# Designing a minibinder for a plant PH domain-containing protein

The target is a PH domain-containing protein from Viridiplantae.

Target sequence: MASLWRAATTALTQTQTTQTDCDGVEFWSNPERTGWLMKQGEYIKTWRRRWFVLKQGKLFWFKDSTVTRESKPRGVIPVATCLTVKGAEDVLNKQHAFELSTRTETMYFIADSEKEKEDWINSIGRSIVQHSRSVTDSEIVDYDNKR

Starting minibinder: MLIIEAYLNKEYGVVVLHIRKADGSSSGHQWVVIFLEDGLKFPINVRSKFSKEELEIIKKVAEEAIKKFLKSQ

Predicted starting complex, target first:
């Protein structure tokens, strides 16, 4: 093992900022939906309370609800990358749980009530319809199950 | 009973399905994106939430939505 002490502080650390992930979205004003949700951590599966903001095809989350222009999101996901949003009570064995899935990961949330869960599912779902390169000129078709 | 709404954008090759129960229960409530280039293949987490029979109904609804869109151009 040659001279390890010098190589340890290398370049791998140069870019960890993600401010450009906001794409100029003004998450601090006129959001489509905001509110507290418990969000599951990736490794230890702990639950953390985060303030969520849905705006302009992106879902942001923060450590607290006082969101200003200077706030830095703890995370951001473009709804265009999402494949499903749905209830997850059976998967998590927790009331008011829902999930949001992309091609590579599934994120889990717990709302404060069934109404809040359903409202979040629908708000995110409608945003997916608007932003998944998907549907500004699509025709809506309403069907019923005819068993 | 299921209620299924389909939002089609052929230009971008996706169908978005909004699926829920007619009785108002939240069981099975979801929004799912399907890329037409893959055919009407459902993600694993959609397949595991519905019976085989229910999946055939959902697929049929998506196919009908695509047909109607193509005819209305």
């Amino acid at each position: 093992m040659a001279s390890l002490w010098r190589a340890a502080t290398t370049a791998l650390t140069q870019t960890q900022t993600t401010q450009t992930d906001c794409d100029g979205v003004e998450f601090w004003s006129n959001p489509e939906r905001t509110g507290w949700l418990m969000k599951q951590g990736e490794y230890i599966k702990t639950w953390r309370r985060r303030w969520f903001v849905l705006k302009q095809g992106k879902l942001f989350w923060f450590k607290d609800s006082t969101v200003t222009r200077e706030s830095k999101p703890r995370g951001v996901i473009p709804v265009a990358t999402c494949l499903t949003v749905k209830g997850a009570e059976d998967v998590l064995n927790k009331q008011h749980a829902f999930e949001l899935s992309t091609r590579t990961e599934t994120m889990y949330f717990i709302a404060d009530s069934e109404k809040e869960k359903e409202d979040w599912i629908n708000s995110i779902g409608r945003s997916i319809v608007q932003h998944s390169r998907s549907v500004t000129d699509s025709e809506i078709v309403d069907y019923d199950n005819k068993r | 009973m299921l209620i299924i709404e389909a939002y089609l954008n052929k230009e971008y090759g996706v169908v978005v399905l909004h699926i829920r129960k007619a009785d108002g229960s939240s069981s099975g409530h979801q929004w799912v994106v399907i890329f037409l280039e893959d055919g009407l293949k459902f993600p694993i987490n959609v397949r595991s939430k519905f019976s085989k029979e229910e999946l055939e109904i959902i697929k049929k609804v998506a196919e009908e939505a695509i047909k109607k869109f193509l005819k209305s151009q």

Every structure here is computed, and each change in binding reflects a model's prediction about the interface rather than a measurement.

## Candidate 1: M1K/E54D/I57T/S72N

M1K/E54D/I57T/S72N is predicted to be tolerated, roughly matching the parent (the best design so far, here the starting sequence). Met1 and Ile57 only graze the target's Asn145, whereas the new Lys1 rests against its Asp144 and Thr57 against its Tyr143. Positions 54 and 72 make no lasting contact.

The binder also moves, and its His29 loses a backbone hydrogen bond to the target's Gly87. Gains and losses may cancel, and the parent stays.

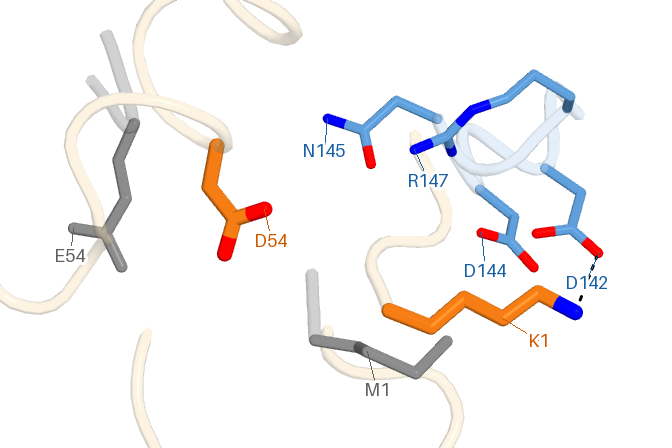
M1K and E54D with target residues Asp142, Asp144, Asn145 and Arg147; in close-ups, old side chains are gray, new ones orange and target residues blue. These views use one predicted model apiece and draw its polar contacts as dashes; a bond that most other predictions lack is treated as absent in the text.

## Candidate 2: L2M/L8Y/K49S/E53W

L2M/L8Y/K49S/E53W is also predicted to be tolerated. In a slightly different or wholly repositioned fit, what stands out is position 49: lysine only brushes the target's Lys86, while serine hydrogen-bonds to it, a more natural pairing than two positive charges. Met2 and Tyr8 give up faint contacts, and position 53 stays off the interface. With no net gain, the parent is kept.

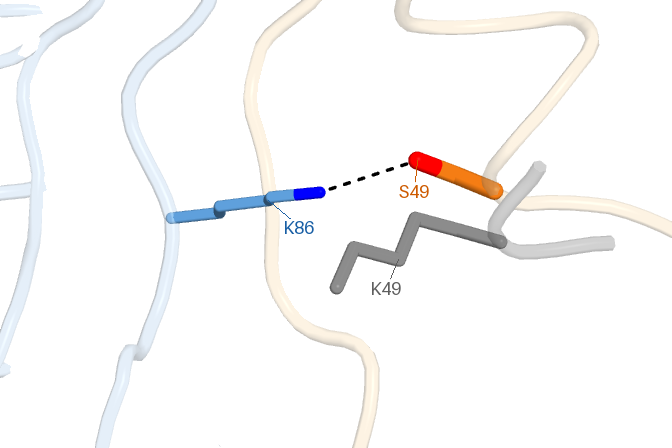
K49S beside the target's Lys86, with the old binder laid onto the new pose.

## Candidate 3: N9A/V32I/E53K/E54I

N9A/V32I/E53K/E54I is predicted to be damaging. Ala9 settles against the target's Ser132, and positions 53 and 54 make no steady contact. On the binder's third strand, Val32 lies against the target's Thr84, but the larger Ile32 only skims Leu83 and Thr84.

As the binder shifts, its Trp31 also loses packing against the target's Val85. A looser fit between these strands may explain the decline, and the mutations are dropped.

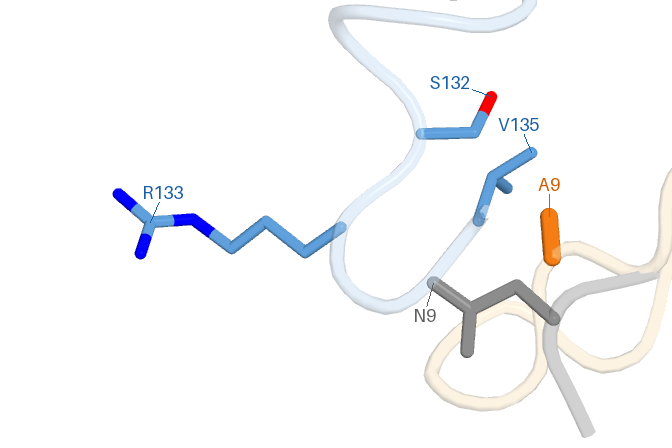
N9A near the target's Ser132, Arg133 and Val135, with the old binder laid onto the new pose.

## Candidate 4: L8K/E11D/V16L/N45A

The prediction for L8K/E11D/V16L/N45A is severely damaging, and the model cannot place the binder with confidence. In the parent, Leu8, Glu11 and Asn45 have little or no contact with the target, but Val16, on the second strand, sits against the target's Ile128 and Val129. Leucine could crowd this hydrophobic patch or suit the strand less well, though the other mutations may share the blame.

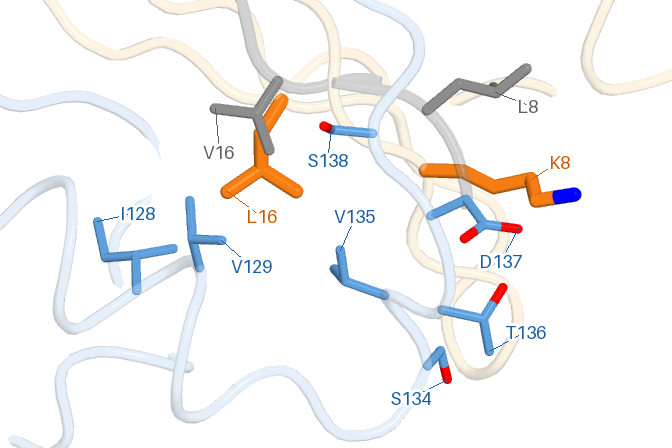
V16L and L8K with the target's Ile128, Val129 and the stretch from Ser134 to Ser138.

## Candidate 5: A6K/Y7E/Y12D/A65V

A6K/Y7E/Y12D/A65V is predicted to be highly damaging, leaving no reliable binding arrangement. All these positions touch the target in the parent. Tyr7 covers its Val129 and Ile140, Tyr12 leans on its Arg133 and Ser134, and Ala6 and Ala65 meet its Val141.

Trading aromatic rings for short acids plausibly strips away packing, especially over hydrophobic Val129. The parent is unchanged.

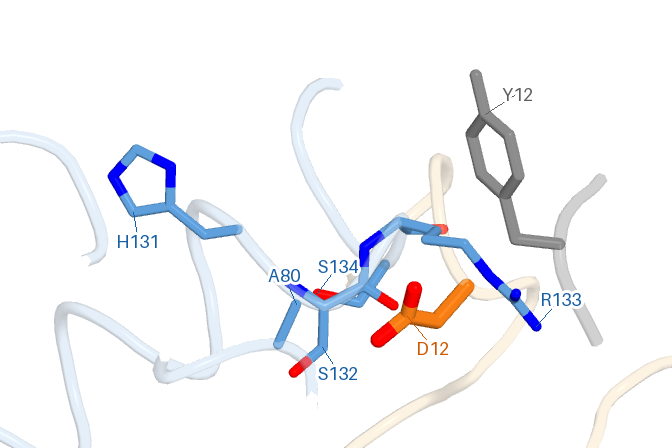
Y12D laid onto the parent's pose, near the target's Ala80, His131, Ser132, Arg133 and Ser134.

## Candidate 6: E5Q/N45L

E5Q/N45L is predicted to be tolerated. The binder's Glu5 sits close to the target's Asp142, a pairing of like charges, and neutral Gln5 lies against the target's Ile140 instead. Leu45 loses asparagine's faint contact with the target's Ser101, and the binder's Val32 comes off the target's Thr84. Removing the apparent repulsion brings no overall benefit here, so neither mutation is kept.

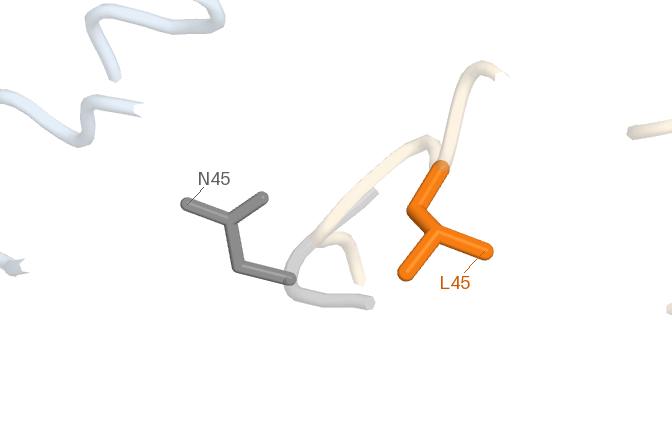
N45L, with the old binder laid onto the new pose and no target residue near enough to draw.

## Candidate 7: A6T/N45Q

A6T/N45Q is predicted to be advantageous and becomes the parent. The mutated residues do little to explain why: Thr6 loses the backbone hydrogen bond that Ala6 makes to the target's Val141, and Gln45 merely brushes the target's Lys86.

The binder does reposition, however. Its Glu37 forms a salt bridge with the target's Arg103, and its Arg47 forms another with the target's Asp90. These may outweigh the costs: Arg47 nears the target's positive Lys86, while His29 and Trp31 lose contacts with the target's Gly87 and Val85, respectively.

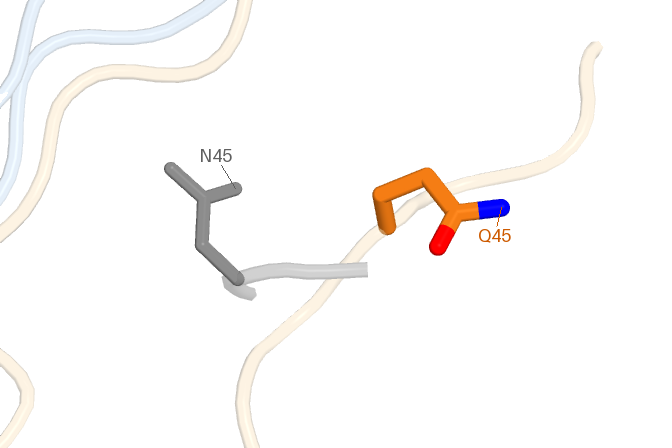
N45Q, with the old binder laid onto the new pose and no target residue within drawing range.

## Candidate 8: Y7S/E11Y/F35M/K49M

Y7S/E11Y/F35M/K49M is predicted to be severely damaging, with no dependable model of the complex. In the parent, Tyr7 covers the target's Val129, Phe35 its Leu83 and Lys49 its Asp90, while Glu11 has no steady partner.

Serine is too small to replace a ring, and methionine lacks both phenylalanine's flat face and lysine's charge. Any of these losses could matter, and the set is discarded.

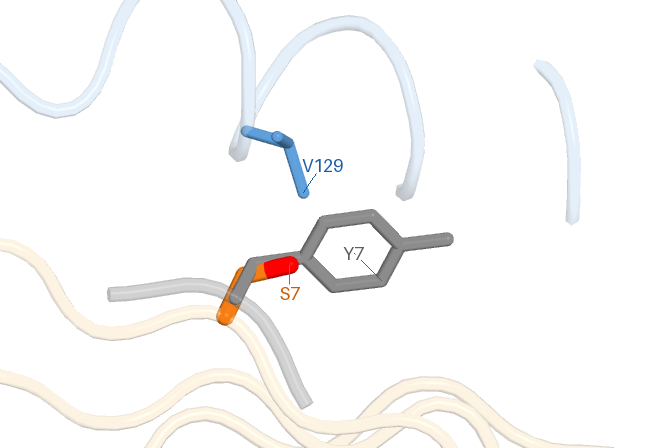
Y7S laid onto the parent's pose, beside the target's Val129.

## Candidate 9: E11I/W31E

E11I/W31E is likewise predicted to be very damaging, and the binder's position becomes uncertain. Glu11 makes no lasting contact, so suspicion falls on Trp31. Its ring lies along the target's helix at Ile121, Asn122, Gly125, Arg126 and Val129. It also hydrogen-bonds to the target's Asn122, and its backbone pairs with the target's Val85.

Glycine's missing side chain leaves room for a broad ring. Glutamate would probably underfill that space and put a charge on a largely nonpolar surface. The parent stays.

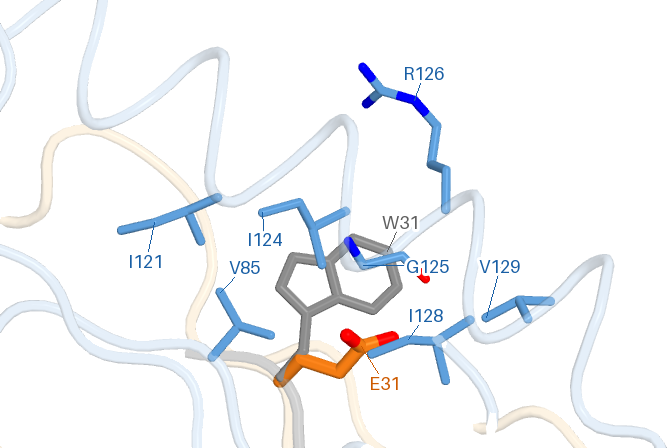
W31E laid onto the parent's pose, among the target's Val85, Ile121, Ile124, Gly125, Arg126, Ile128 and Val129.

## Candidate 10: M1E/N9L/V14K/H29N

The model predicts M1E/N9L/V14K/H29N to be advantageous. Leu9 exchanges asparagine's hydrogen bonds to the target's Ser132 for hydrophobic contact with its Val129. Lys14 reaches the backbone of the target's Ala80, where valine had no partner, and the binder's Tyr12 gains contact with the target's Ser132.

Asn29 preserves histidine's hydrogen bonds to the target's Glu118 and Asn122 but gives up its Ile121. Position 1 stays clear of the interface. Leu9 and Lys14 are plausible contributors, and all four mutations pass into the new parent.

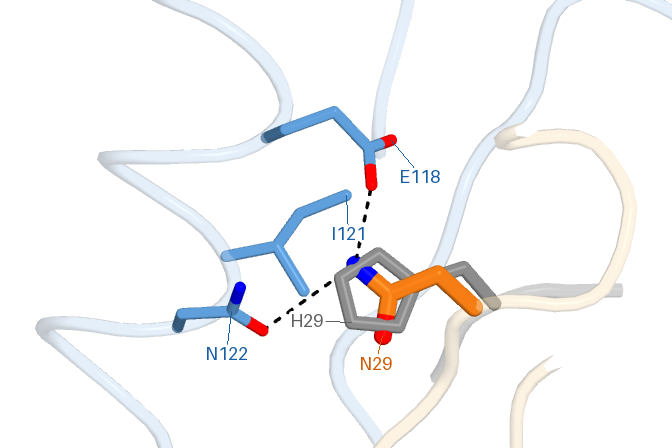
H29N by the target's Glu118, Ile121 and Asn122, with the old binder laid onto the new pose.

## Candidate 11: E1Y/Y7N/Q30L/V32S

E1Y/Y7N/Q30L/V32S is predicted to be strongly damaging, yielding no trustworthy placement. Glu1 has no steady contact in the parent, but Gln30 and Val32 rest against the target's Lys86 and Thr84, and Tyr7 covers its Val129.

This is another failed set that replaces Tyr7 with a smaller polar residue. The pattern suggests the ring matters, although it is never changed alone. The parent is retained.

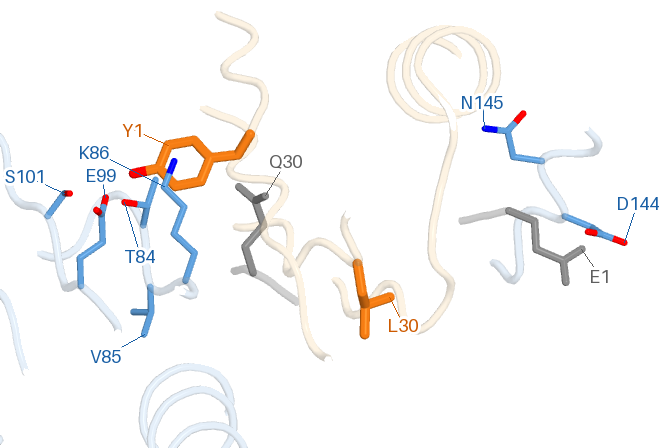
E1Y and Q30L laid onto the parent's pose, with the target's Thr84, Val85, Lys86, Glu99, Ser101, Asp144 and Asn145.

## Candidate 12: Q30I/V32A/D38E/K49S

Q30I/V32A/D38E/K49S is predicted to be advantageous, and the whole set is carried forward. Ile30, a residue well suited to strands, maintains glutamine's contact with the target's Lys86. Glu38, longer than the unpartnered aspartate, forms a salt bridge with the target's Arg103. Ala32 makes lighter contact than valine with the target's Thr84, and Ser49 leaves its Asp90 to graze its Lys86.

In the adjusted fit, the binder's Pro43 and Gln45 close in on the target's Thr84, perhaps using room freed by Ala32, and Trp31 regains the target's Val85. The binder's Arg47 loses both a salt bridge to the target's Glu99 and its unfavorable proximity to Lys86. No single mutation can be given the credit.

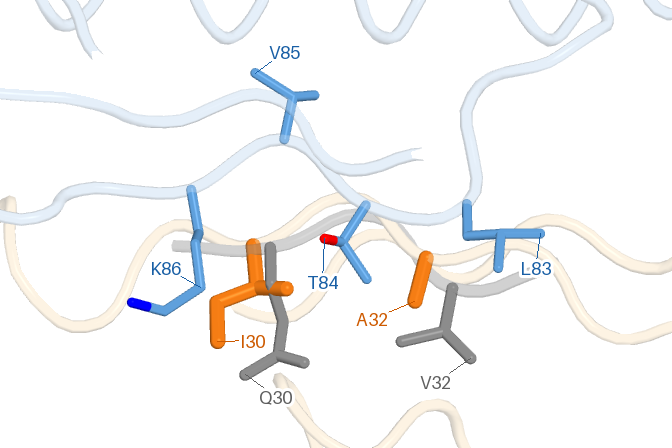
Q30I and V32A along the target's Leu83, Thr84, Val85 and Lys86, with the old binder laid onto the new pose.

## Candidate 13: I44K/K68E

I44K/K68E is predicted to be tolerated. Both positions lie in the binder's helices and make no lasting target contact before or after, which may be why their charges can change without consequence. The binder moves but gains no advantage, and the parent stands.

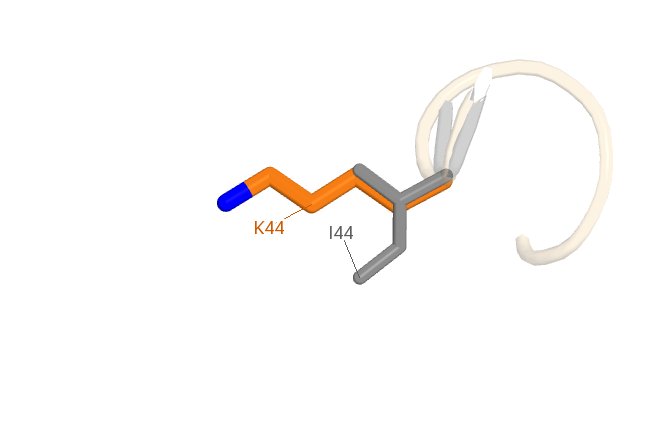
I44K, with the old binder laid onto the new pose and no target residue close enough to show.

## Candidate 14: Y12W/Q45I/R47Y/S49Q

Y12W/Q45I/R47Y/S49Q is predicted to be heavily damaging and is not kept. Trp12 preserves tyrosine's contacts with the target's Ser132 and Arg133 and adds a hydrogen bond to the Ser132 backbone. Position 47 still has no partner, and position 49 still grazes the target's Lys86.

The clearest loss, as the binder shifts, is at position 45. Glutamine lies against the target's Thr84 and hydrogen-bonds to its Ser101, while isoleucine does neither. That may contribute, but the contacts do not fully explain so large a drop.

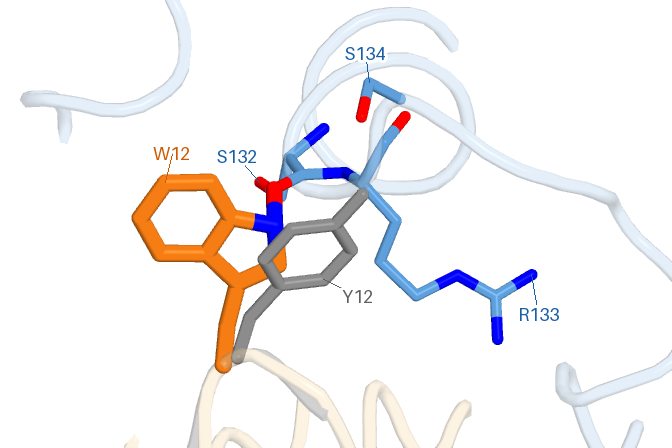
Y12W near the target's Ser132, Arg133 and Ser134, with the old binder laid onto the new pose.

## Candidate 15: K10Q/S27K

K10Q/S27K is predicted to be tolerated. Neither loop position has a steady partner in the parent, and Lys27 only just reaches the target's Asp90, without forming a salt bridge. The binder's Leu9 and Trp31 lose packing against the target's Val129 and Val85, respectively, at no evident cost. The parent remains.

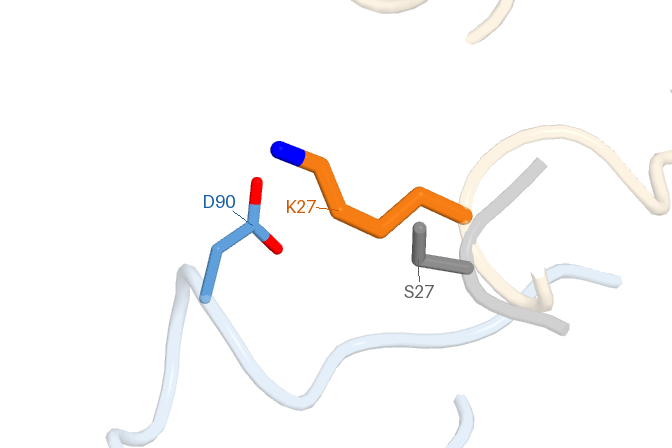
S27K beside the target's Asp90.

## Candidate 16: N29K/V46L

N29K/V46L is predicted to be severely damaging. Lys29 forms a salt bridge with the target's Glu118, replacing asparagine's hydrogen bonds to both Glu118 and Asn122. Leu46 loses valine's slight contact with the target's Thr84.

The binder also shifts, pulling Trp31 off the target's Val129 and breaking Lys14's hydrogen bond to the target's Ala80. The new salt bridge seemingly cannot compensate, though either mutation could be responsible. Both are dropped.

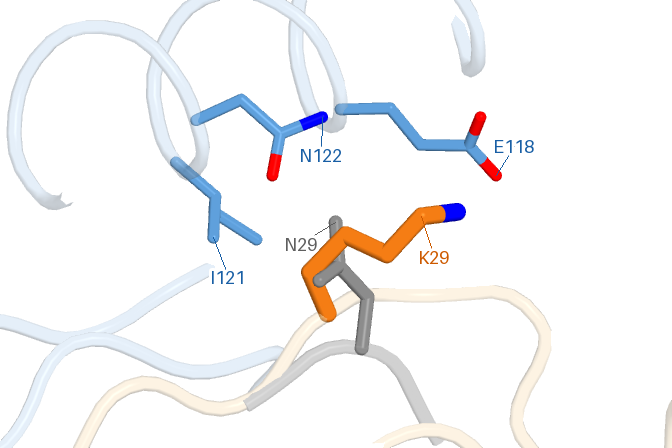
N29K with the target's Glu118, Ile121 and Asn122.

## The resulting design

Candidate 12 is the best overall, combining A6T/N45Q, M1E/N9L/V14K/H29N and Q30I/V32A/D38E/K49S. Its interface is modelled with confidence, and its predicted binding is far better than that of the start.

Final sequence: ELIIETYLLKEYGKVVLHIRKADGSSSGNIWAVIFLEEGLKFPIQVRSSFSKEELEIIKKVAEEAIKKFLKSQ

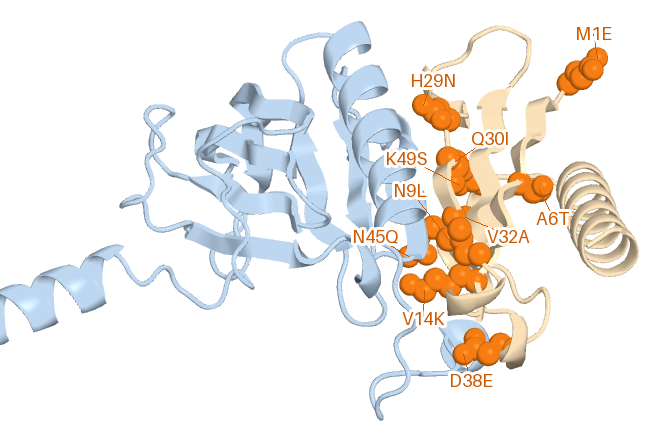
The final complex, with the target pale blue, the binder pale orange and side chains that differ from the start as orange spheres.

## What this target wants from a binder

The predictions favor a binder strand that pairs with the target's strand, through the backbones of Trp31 and Val33 to the target's Val85 and Leu83. Position 31 appears to need a large aromatic side chain to lie over the target's helix around Gly125. Hydrophobic Tyr7, Leu9 and Val16 surround the target's Val129, while Val33 and Phe35 cover its Leu83 and Ile30 meets its Lys86.

Around this core, the models favor polar groups with the right reach. The binder's Ser26 hydrogen-bonds to the target's Glu114 and Lys117, and its neutral Asn29 to Glu118 and Asn122. Lys14 reaches the target's backbone at Ala80 and Arg133, with Tyr12 resting against Arg133. Glu38 pairs with the target's Arg103, and Gln45 with its Ser101.

The predictions argue against small polar or acidic replacements for Tyr7 and Trp31. More tentatively, they disfavor enlarging Val16, placing lysine at position 29, or losing Gln45 once it is engaged. Since mutations always come in groups here, each of these preferences is an inference.